# An antibody Fv against a HicB antitoxin

Our target was a type II toxin-antitoxin system HicB family antitoxin from Hyphomicrobiales: MRHFLAILEDAGPNHAVGVWFPDVPGCFSAGDTFDEALVNAREALASHLALLRSEGAALPSPRTIEELKRDSEVAGELKDYIVAAVDYDEAAISEAAE

Our starting binder was this antibody Fv: VH: QVQLQESGPGLVKPSETLSLTCTVSGGVLIHILLQWGWIRQPPGKGLEWIGSIGYGGRTNYNPSLKSRVTISVDTSKNQFSLKMNSMTAADTAVYYCARELTSIVSKKHGIVASWLDYWGQGTLVTVSS VL: QSALTQPPSVSGAPGQRVAISCTGSSANIGAGHLVHWYQQLPRTAPKLLIYGNKFRSSGVPDRFSGSQSGTSASLVITGLQPEDEADYFCQSYDLSDGRLVFGTGTKVTVL

The two are predicted to dock like this:
Amino acid sequence: MRHFLAILEDAGPNHAVGVWFPDVPGCFSAGDTFDEALVNAREALASHLALLRSEGAALPSPRTIEELKRDSEVAGELKDYIVAAVDYDEAAISEAAE
Amino acid sequence: QVQLQESGPGLVKPSETLSLTCTVSGGVLIHILLQWGWIRQPPGKGLEWIGSIGYGGRTNYNPSLKSRVTISVDTSKNQFSLKMNSMTAADTAVYYCARELTSIVSKKHGIVASWLDYWGQGTLVTVSS
Amino acid sequence: QSALTQPPSVSGAPGQRVAISCTGSSANIGAGHLVHWYQQLPRTAPKLLIYGNKFRSSGVPDRFSGSQSGTSASLVITGLQPEDEADYFCQSYDLSDGRLVFGTGTKVTVL
């Protein structure tokens, strides 16, 4: 089982909870609640990785939280927002990309 | 990497039908995250979305053009196409095909983010007698 | 058909900051639909610059940033460079216009 770290932003009662992946550029998701945002993020990650595979692109390699803390572009987000691990099934991504 | 290329005639007579094809290379045509769009730009003017076709063959069209537009997919050639009937001089423009990527924002409120991450180079279509 | 409103032009000297507004309505940006930005260099196709209000497309320098508030969005270019001279278009979603709606476009001139 592998995962990417995701960043979740709760922008208030009139906004969705936003989700993005520092290590998967272009993969963005959201939900009306944190729980919905995580469910949607799992689906978005799997679909996006399958699309990248189908394009012949190398899949991104997930970084650990310690590695992300050393990235100045990401470190502020880790401090200001909620971080979650979002799992993906590497075998299922390869099959879906066919 | 994904590339899109428009093809078709550059000159169309008034009242005739425009037929353009977009060839997609370096990627798949059918995917749940993808739609395939047509956008036009009259010379010196802004961008106007014509319509898109998505997973399962679902189409969405600009209401101002809907009565004249058909977008279709040919998966055997990895192509999608635009047909626009009853062309007039006002339809003279550069026509672009583009890939539309989507993300769910709110299932409850029906909000989906959609943006155009790859564009063709464009083809000028002139409507003239 | 409604469009998102942008200023027709803005200008700045190299190194300066310019901002481009994108004004919508309660039917599009105000309903929570996100804003995306495209750069169109002279005689070329548009290219994705910003998606999802604030995320830069691959290869876009960090001097480009986007934000959204209320019914409006903004694209900011800091450290303006000669190669930034282009037309810029915002885009959002509006079900009354059949889904995608573009802004009127802004020409950025580098003095």
């Amino acid at each position: 089982m592998r995962h990417f770290l995701a960043i979740l932003e709760d922008a208030g009662p009139n906004h969705a909870v936003g989700v993005w992946f520092p290590d998967v550029p272009g993969c963005f998701s959201a939900g009306d609640t944190f729980d919905e945002a995580l469910v949607n993020a799992r689906e978005a990650l799997a679909s996006h990785l399958a699309l990248l595979r189908s394009e012949g692109a190398a899949l991104p390699s997930p970084r650990t939280i310690e590695e992300l803390k050393r990235d100045s572009e990401v470190a502020g987000e880790l401090k200001d927002y909620i971080v979650a691990a979002v799992d993906y099934d590497e075998a299922a991504i390869s099959e879906a990309a066919e | 990497q994904v590339q899109l290329q428009e093809s078709g005639p550059g000159l169309v007579k008034p009242s005739e039908t425009l037929s353009l094809t977009c060839t997609v290379s370096g990627g798949v045509l059918i995917h749940i995250l993808l739609q395939w769009g047509w956008i036009r730009q009259p010379p010196g003017k802004g961008l106007e979305w014509i319509g898109s076709i998505g997973y399962g063959g679902r189409t969405n069209y600009n209401p101002s053009l809907k009565s004249r537009v058909t977008i279709s997919v040919d998966t055997s050639k990895n192509q999608f196409s635009l047909k626009m009937n009853s062309m007039t001089a006002a339809d003279t423009a550069v026509y672009y095909c583009a890939r539309e990527l989507t993300s769910i924002v709110s299932k409850k409120h029906g909000i989906v983010a959609s943006w155009l991450d790859y564009w063709g180079q464009g083809t000028l279509v002139t409507v003239s007698s | 058909q409604s469009a998102l409103t942008q200023p027709p032009s803005v200008s700045g000297a190299p190194g300066q900051r310019v901002a481009i507004s994108c004004t919508g309505s309660s039917a599009n940006i105000g309903a929570g639909h996100l804003v995306h930005w495209y750069q169109q260099l002279p005689r070329t196709a548009p290219k994705l610059l910003i998606y999802g209000n604030k995320f830069r497309s691959s290869g876009v320098p960090d001097r480009f940033s986007g934000s959204q508030s209320g019914t409006s969005a903004s694209l900011v270019i800091t450290g303006l460079q000669p190669e930034d001279e282009a037309d810029y278009f915002c885009q959002s979603y509006d079900l009354s216009d059949g889904r995608l709606v573009f802004g009127t476009g802004t020409k950025v001139t580098v003095l």

H: and L: mark the binder's heavy and light chains, numbered sequentially, and unprefixed residues belong to the target. Every structure and outcome here was predicted by computer, and none was measured.

At the start, CDR-H1 lay against a helix bearing Ser47, His48 and Leu51. CDR-H3 followed a strand from Phe28 through Ala30 to the loop residue Asp32, while the light chain met Gly26, Trp20 and Phe28.

## The Asp32 loop and the helix

We began with H:Ser106→Tyr in CDR-H3, where serine hydrogen-bonded to Asp32. This form was predicted to grip the target more tightly and became the incumbent, our best design so far. Tyrosine lay along Ala30, Gly31, Asp32 and Glu36, hydrogen-bonding to both acids. Its ring probably added buried surface while keeping a hydroxyl available.

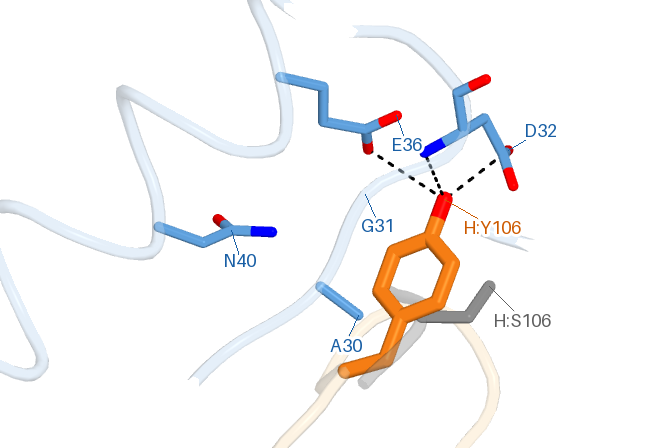
H:Ser106→Tyr near Ala30, Asp32 and Glu36, with the old side chain gray, the new one orange and target residues blue. Each close-up shows one of several predicted models, with close polar atoms joined by dashes; the description keeps to bonds found in a majority of the models.

H:Leu33→Phe changed a CDR-H1 leucine nestled against Ser47, His48 and Leu51. The variant performed worse than the incumbent in the prediction. Phenylalanine kept only Ser47, suggesting that a rigid ring suited this patch poorly.

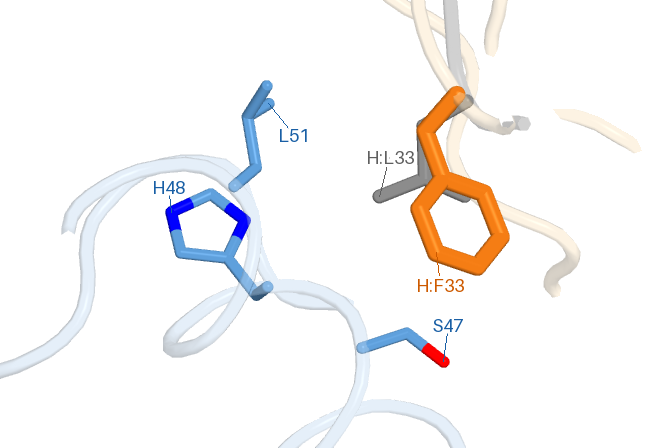
H:Leu33→Phe beside Ser47, His48 and Leu51.

H:Leu33→Asn put a polar group in the same spot. By the model's estimate, it may well bind less tightly than the incumbent. Asparagine hydrogen-bonded to Ser47, which apparently could not repay the lost packing against His48 and Leu51.

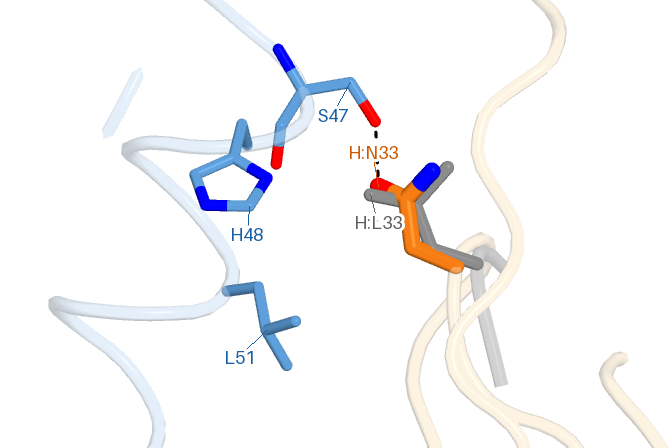
H:Leu33→Asn beside Ser47, His48 and Leu51.

## Around Phe28 and Trp20

L:Lys54→Asn shortened a CDR-L2 residue that rested on Trp20. The predicted grip loosened. Asparagine made no lasting contact, probably lacking the reach of lysine's long chain.

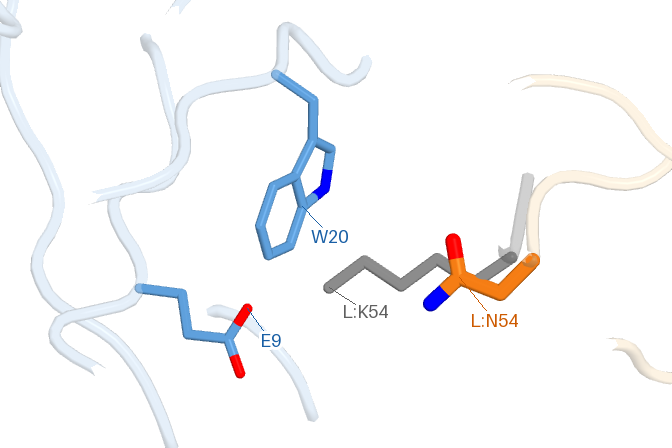
L:Lys54→Asn near Glu9 and Trp20.

Next came H:Leu33→Pro + H:Ser103→Asn + H:Tyr106→Leu + L:Tyr51→Phe. The old residues touched, respectively, the helix, the Phe28 backbone, the stretch around Asp32, and Gly26 with Phe28. The variant was predicted to perform far worse than the incumbent, and the model could not place it reliably. Losing hydroxyls or constraining CDR-H1 with proline might have hurt, but the effects were inseparable.

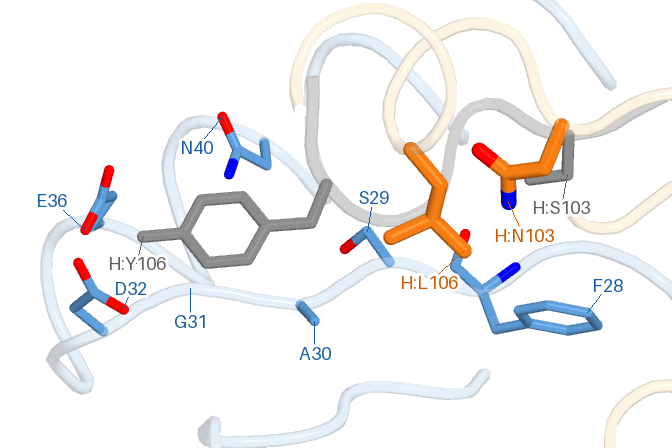
H:Tyr106→Leu and H:Ser103→Asn laid onto the incumbent's pose, near Phe28, Ala30 and Asp32.

We then tried H:Ser103→Ala + H:Tyr106→Ser + H:His109→Tyr + L:His33→Tyr. H:Ser103 bonded to the Phe28 backbone, H:Tyr106 covered Ala30 to Asp32 and Glu36, H:His109 grazed Asp32, and L:His33 had no regular partner. This combination may well bind less tightly, the prediction suggested. Alanine touched Phe28 without the hydrogen bond, serine kept Asp32 but lost Ala30 and Glu36, H:Tyr109 met Ala16 and Asp32, and L:Tyr33 stayed unengaged. Undoing the earlier tyrosine gain plausibly contributed.

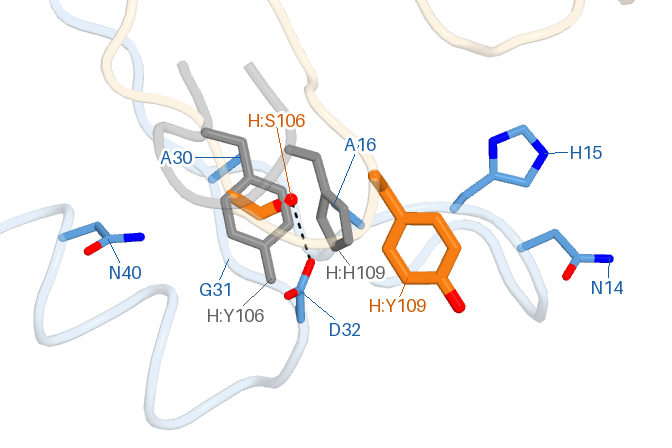
H:Tyr106→Ser and H:His109→Tyr near Ala16, Gly31 and Asp32.

H:Leu33→Val + H:Trp115→Glu + L:Gly52→Arg + L:Lys54→Ile altered, in order, contacts with the helix, with Gly26 and Phe28, faintly with Phe28, and with Trp20. The computed grip was far weaker, with no dependable binding arrangement. New charges beside the hydrophobic Phe28 were one possible cause among several.

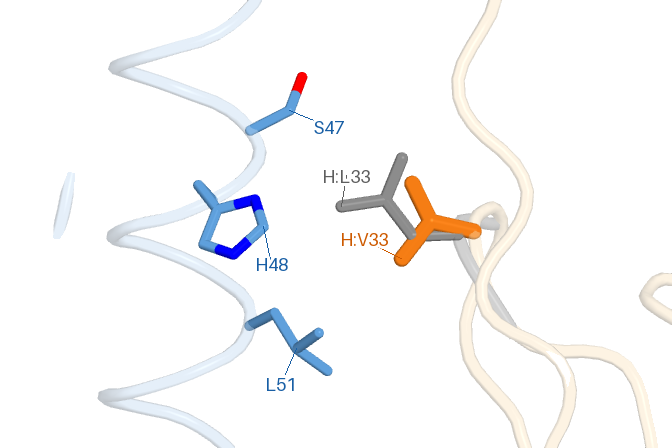
H:Leu33→Val laid onto the incumbent's pose, beside Ser47, His48 and Leu51.

L:Phe55→Leu replaced a CDR-L2 ring that touched both Trp20 and Phe28. Against the target, its modelled performance fell below the incumbent's. Leucine retained only Phe28, so spanning both aromatics seemed to take a broader side chain.

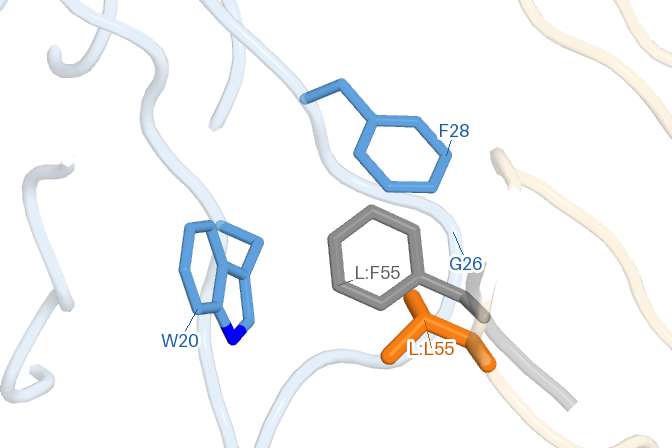
L:Phe55→Leu near Trp20 and Phe28.

L:Tyr51→Val changed a framework residue lying over Gly26 and Phe28. Taken alone, it was expected to bind less tightly. Valine held Phe28 but lost Gly26. Glycine leaves its backbone exposed, and a flat ring probably covered that better.

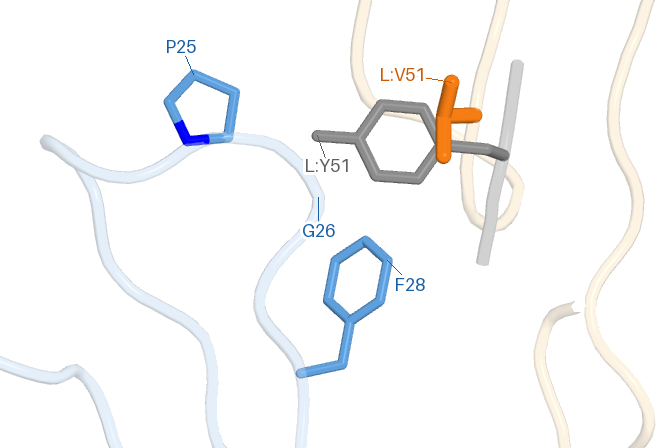
L:Tyr51→Val near Gly26 and Phe28.

## CDR-H3 and its neighbours

H:Ser103→Gln + H:Tyr106→Asn + H:His109→Arg + H:Ala113→Ile reworked CDR-H3. Serine had bonded to the Phe28 backbone, tyrosine had covered the Asp32 region, histidine had brushed Asp32, and alanine had touched Phe28. This form was predicted to grip more tightly and became the incumbent, with all four mutations carried forward.

Glutamine bonded to the backbones of Gly26 and Phe28, arginine formed a salt bridge with Asp32, and isoleucine leaned on Phe28. Asparagine only skimmed Asp32, and H:Lys108 lost its salt bridge there. Longer reach and charge pairing may have outweighed the lost ring, though no single mutation could be credited.

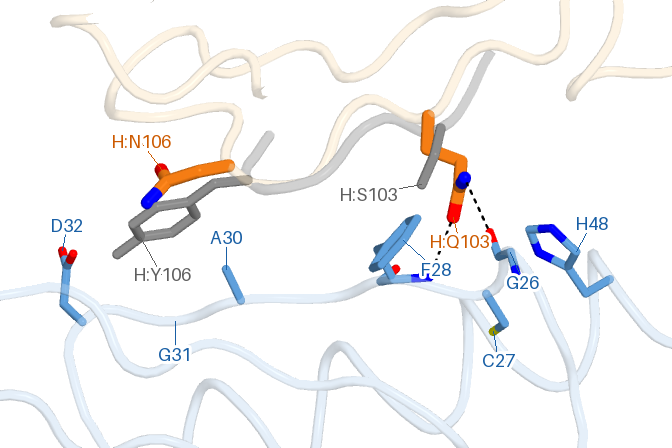
H:Tyr106→Asn and H:Ser103→Gln near Gly26, Phe28 and Asp32.

L:Leu34→Phe enlarged a CDR-L1 residue that now had no consistent contact. It performed on par with the incumbent in the prediction and was not kept. The ring reached Phe28 and Ala30, but H:Gln103 lost its Gly26 bond and Phe28 packing, so gains and losses may have cancelled.

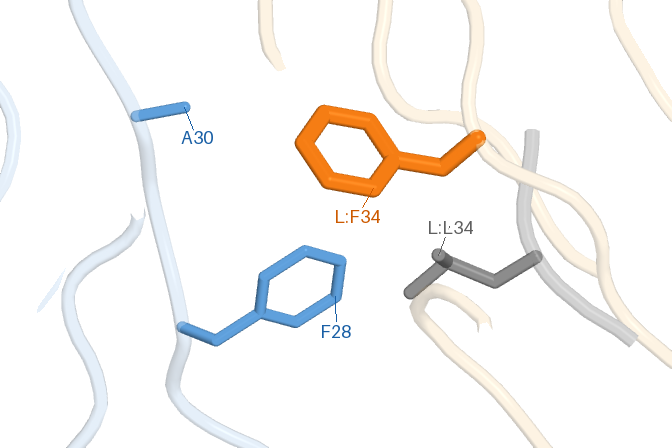
L:Leu34→Phe beside Phe28 and Ala30.

H:Leu101→Tyr changed a CDR-H3 residue in light contact with His48 and Leu51. Judging by the model, it may well bind less tightly. Tyrosine pressed against both and hydrogen-bonded to His48, yet H:Leu33 lost Leu51 and H:Gln103 again lost its Gly26 bond and Phe28 packing. The ring may have crowded its neighbours.

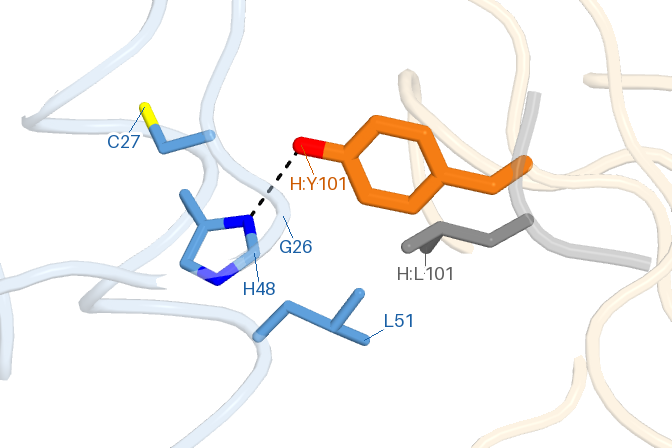
H:Leu101→Tyr near Gly26, His48 and Leu51.

In H:Gly26→Ser + H:Gly27→Asn + L:Lys54→Thr + L:Phe55→Ser, the first glycine had grazed Glu55 and the second had no steady partner. The lysine had brushed Trp20 and Glu77, and the phenylalanine had bridged Trp20 and Phe28. The predicted grip was far weaker, and the model found no trustworthy placement. Losing the ring was a plausible factor, given the leucine result, but was not isolated.

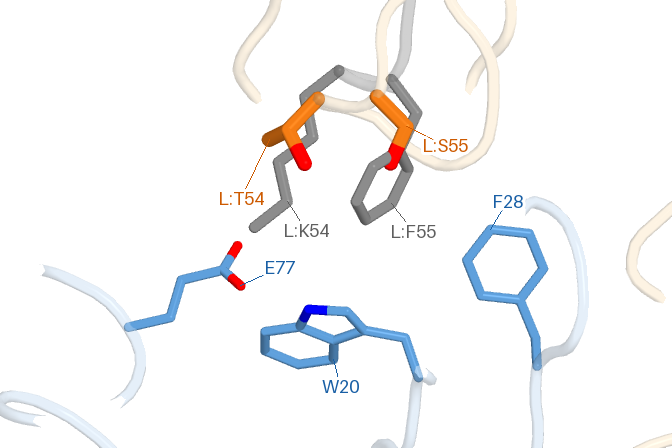
L:Phe55→Ser and L:Lys54→Thr near Trp20, Phe28 and Glu77.

H:Leu101→Ile reshaped the leucine at the edge of His48 and Leu51. Its computed performance was worse than the incumbent's. Isoleucine kept only a faint touch on Leu51, a change too small to explain the outcome clearly.

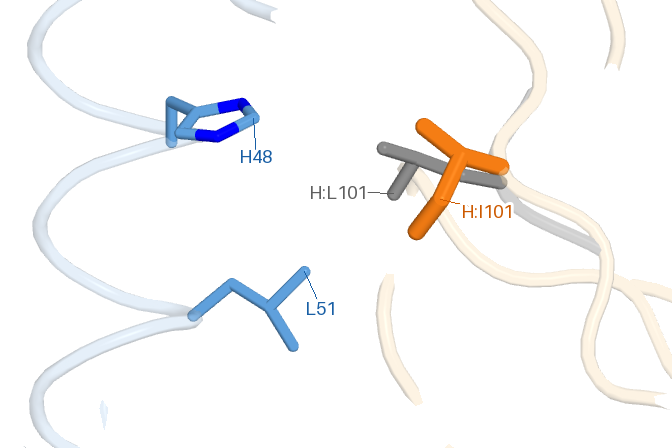
H:Leu101→Ile beside His48 and Leu51.

## From the Gly26 loop to the helix

L:Tyr51→Ala removed the ring that covered Gly26 and Phe28 and now also bonded to the Gly26 backbone. On its own, it was expected to bind far less tightly. Alanine scarcely reached Phe28. As with valine, a small side chain apparently could not fill the tyrosine's place.

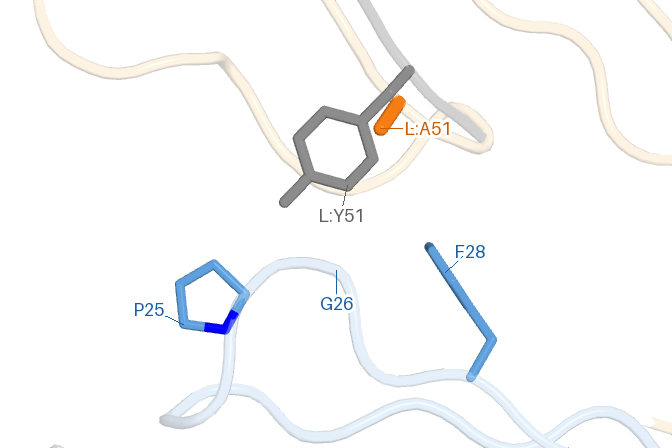
L:Tyr51→Ala near Pro25, Gly26 and Phe28.

H:Asp117→Gln neutralized a CDR-H3 residue with no persistent target contact. This form was predicted to grip more tightly and became the incumbent. Glutamine made no steady contact either, so contacts did not explain the gain. Removing a negative charge might have helped against this acidic target.

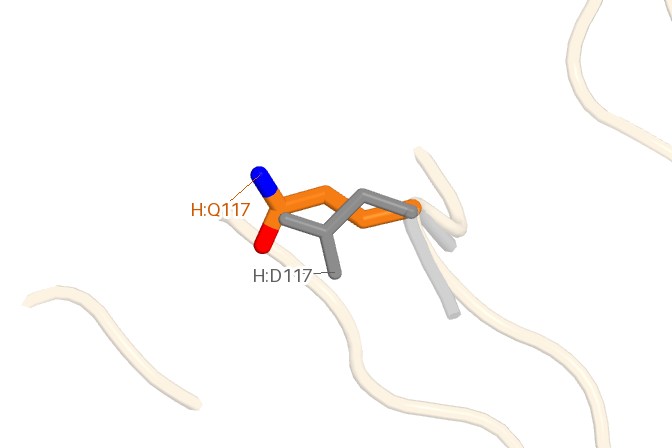
H:Asp117→Gln, with no target residue close enough to be drawn.

H:Leu33→Met returned to the leucine on Ser47, His48 and Leu51. Against the target, it was predicted to perform far worse than the incumbent. Methionine touched the same residues, leaving the drop unexplained by contacts. Leucine's particular branched shape may have mattered.

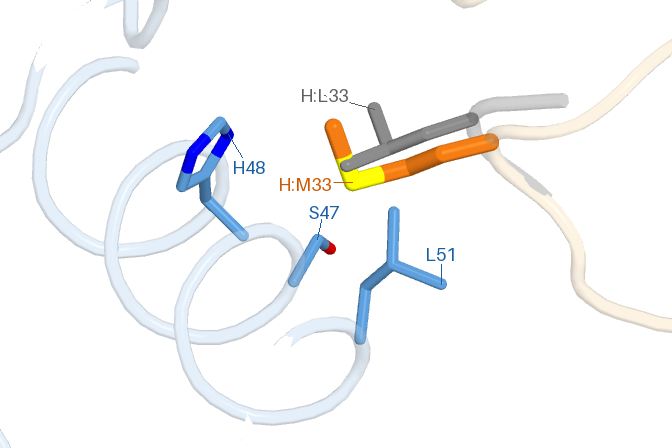
H:Leu33→Met beside Ser47, His48 and Leu51.

H:Val28→Thr + H:Gln103→Met + H:Arg109→Gln + H:Ile113→Val changed the residues that, in turn, touched Ser54, bonded to the Gly26 and Phe28 backbones, paired with Asp32, and leaned on Phe28. Together they may well bind far less tightly, according to the prediction. Methionine and valine still met Phe28, while threonine only brushed the helix and glutamine the Asp32 area. The lost backbone bonds and salt bridge were likely contributors, although neither was tested alone.

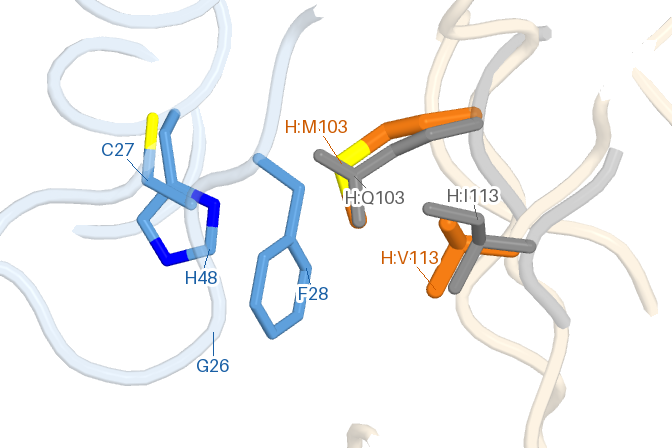
H:Gln103→Met and H:Ile113→Val near Gly26 and Phe28.

## The whole interface

The best design carried H:Ser103→Gln + H:Ser106→Asn + H:His109→Arg + H:Ala113→Ile + H:Asp117→Gln. It was predicted to bind far better than the start, with moderate confidence in its modelled interface.

Its sequence was: VH: QVQLQESGPGLVKPSETLSLTCTVSGGVLIHILLQWGWIRQPPGKGLEWIGSIGYGGRTNYNPSLKSRVTISVDTSKNQFSLKMNSMTAADTAVYYCARELTQIVNKKRGIVISWLQYWGQGTLVTVSS VL: QSALTQPPSVSGAPGQRVAISCTGSSANIGAGHLVHWYQQLPRTAPKLLIYGNKFRSSGVPDRFSGSQSGTSASLVITGLQPEDEADYFCQSYDLSDGRLVFGTGTKVTVL

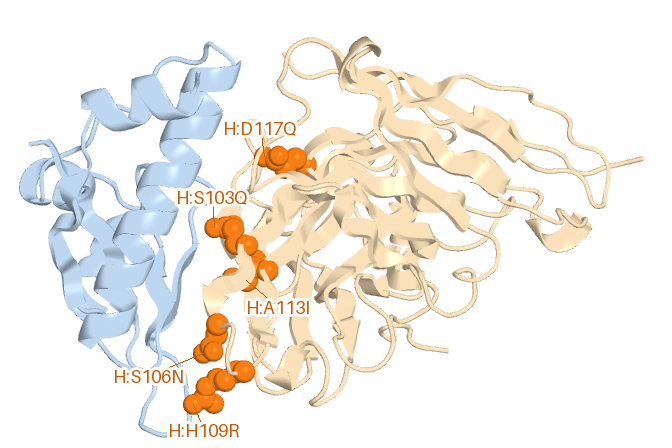
The final complex, with the target pale blue, the binder pale orange and side chains that differ from the start as orange spheres.

So what did this target want? The predictions favored a hydrophobic surround for Phe28, with aromatics at L:51 to cover Gly26 and at L:55 to reach Trp20, joined by H:Val105, H:Ile113 and H:Trp115. On the helix they favored leucine at H:33 and H:101 over every replacement tried.

They also favored well-placed polar groups: a long lysine at L:54 and, as a set, glutamine at H:103 for the exposed backbone with asparagine at H:106 and arginine at H:109 for Asp32. Neutral glutamine was preferred to aspartate at H:117. Salt bridges from H:Arg99 to Glu55 and L:Arg56 to Glu73 were present at both start and finish, but went untested.

The predictions argued against shrinking the light-chain aromatics, reshaping the leucines on the helix, and adding bulk that won new contacts at its neighbours' expense.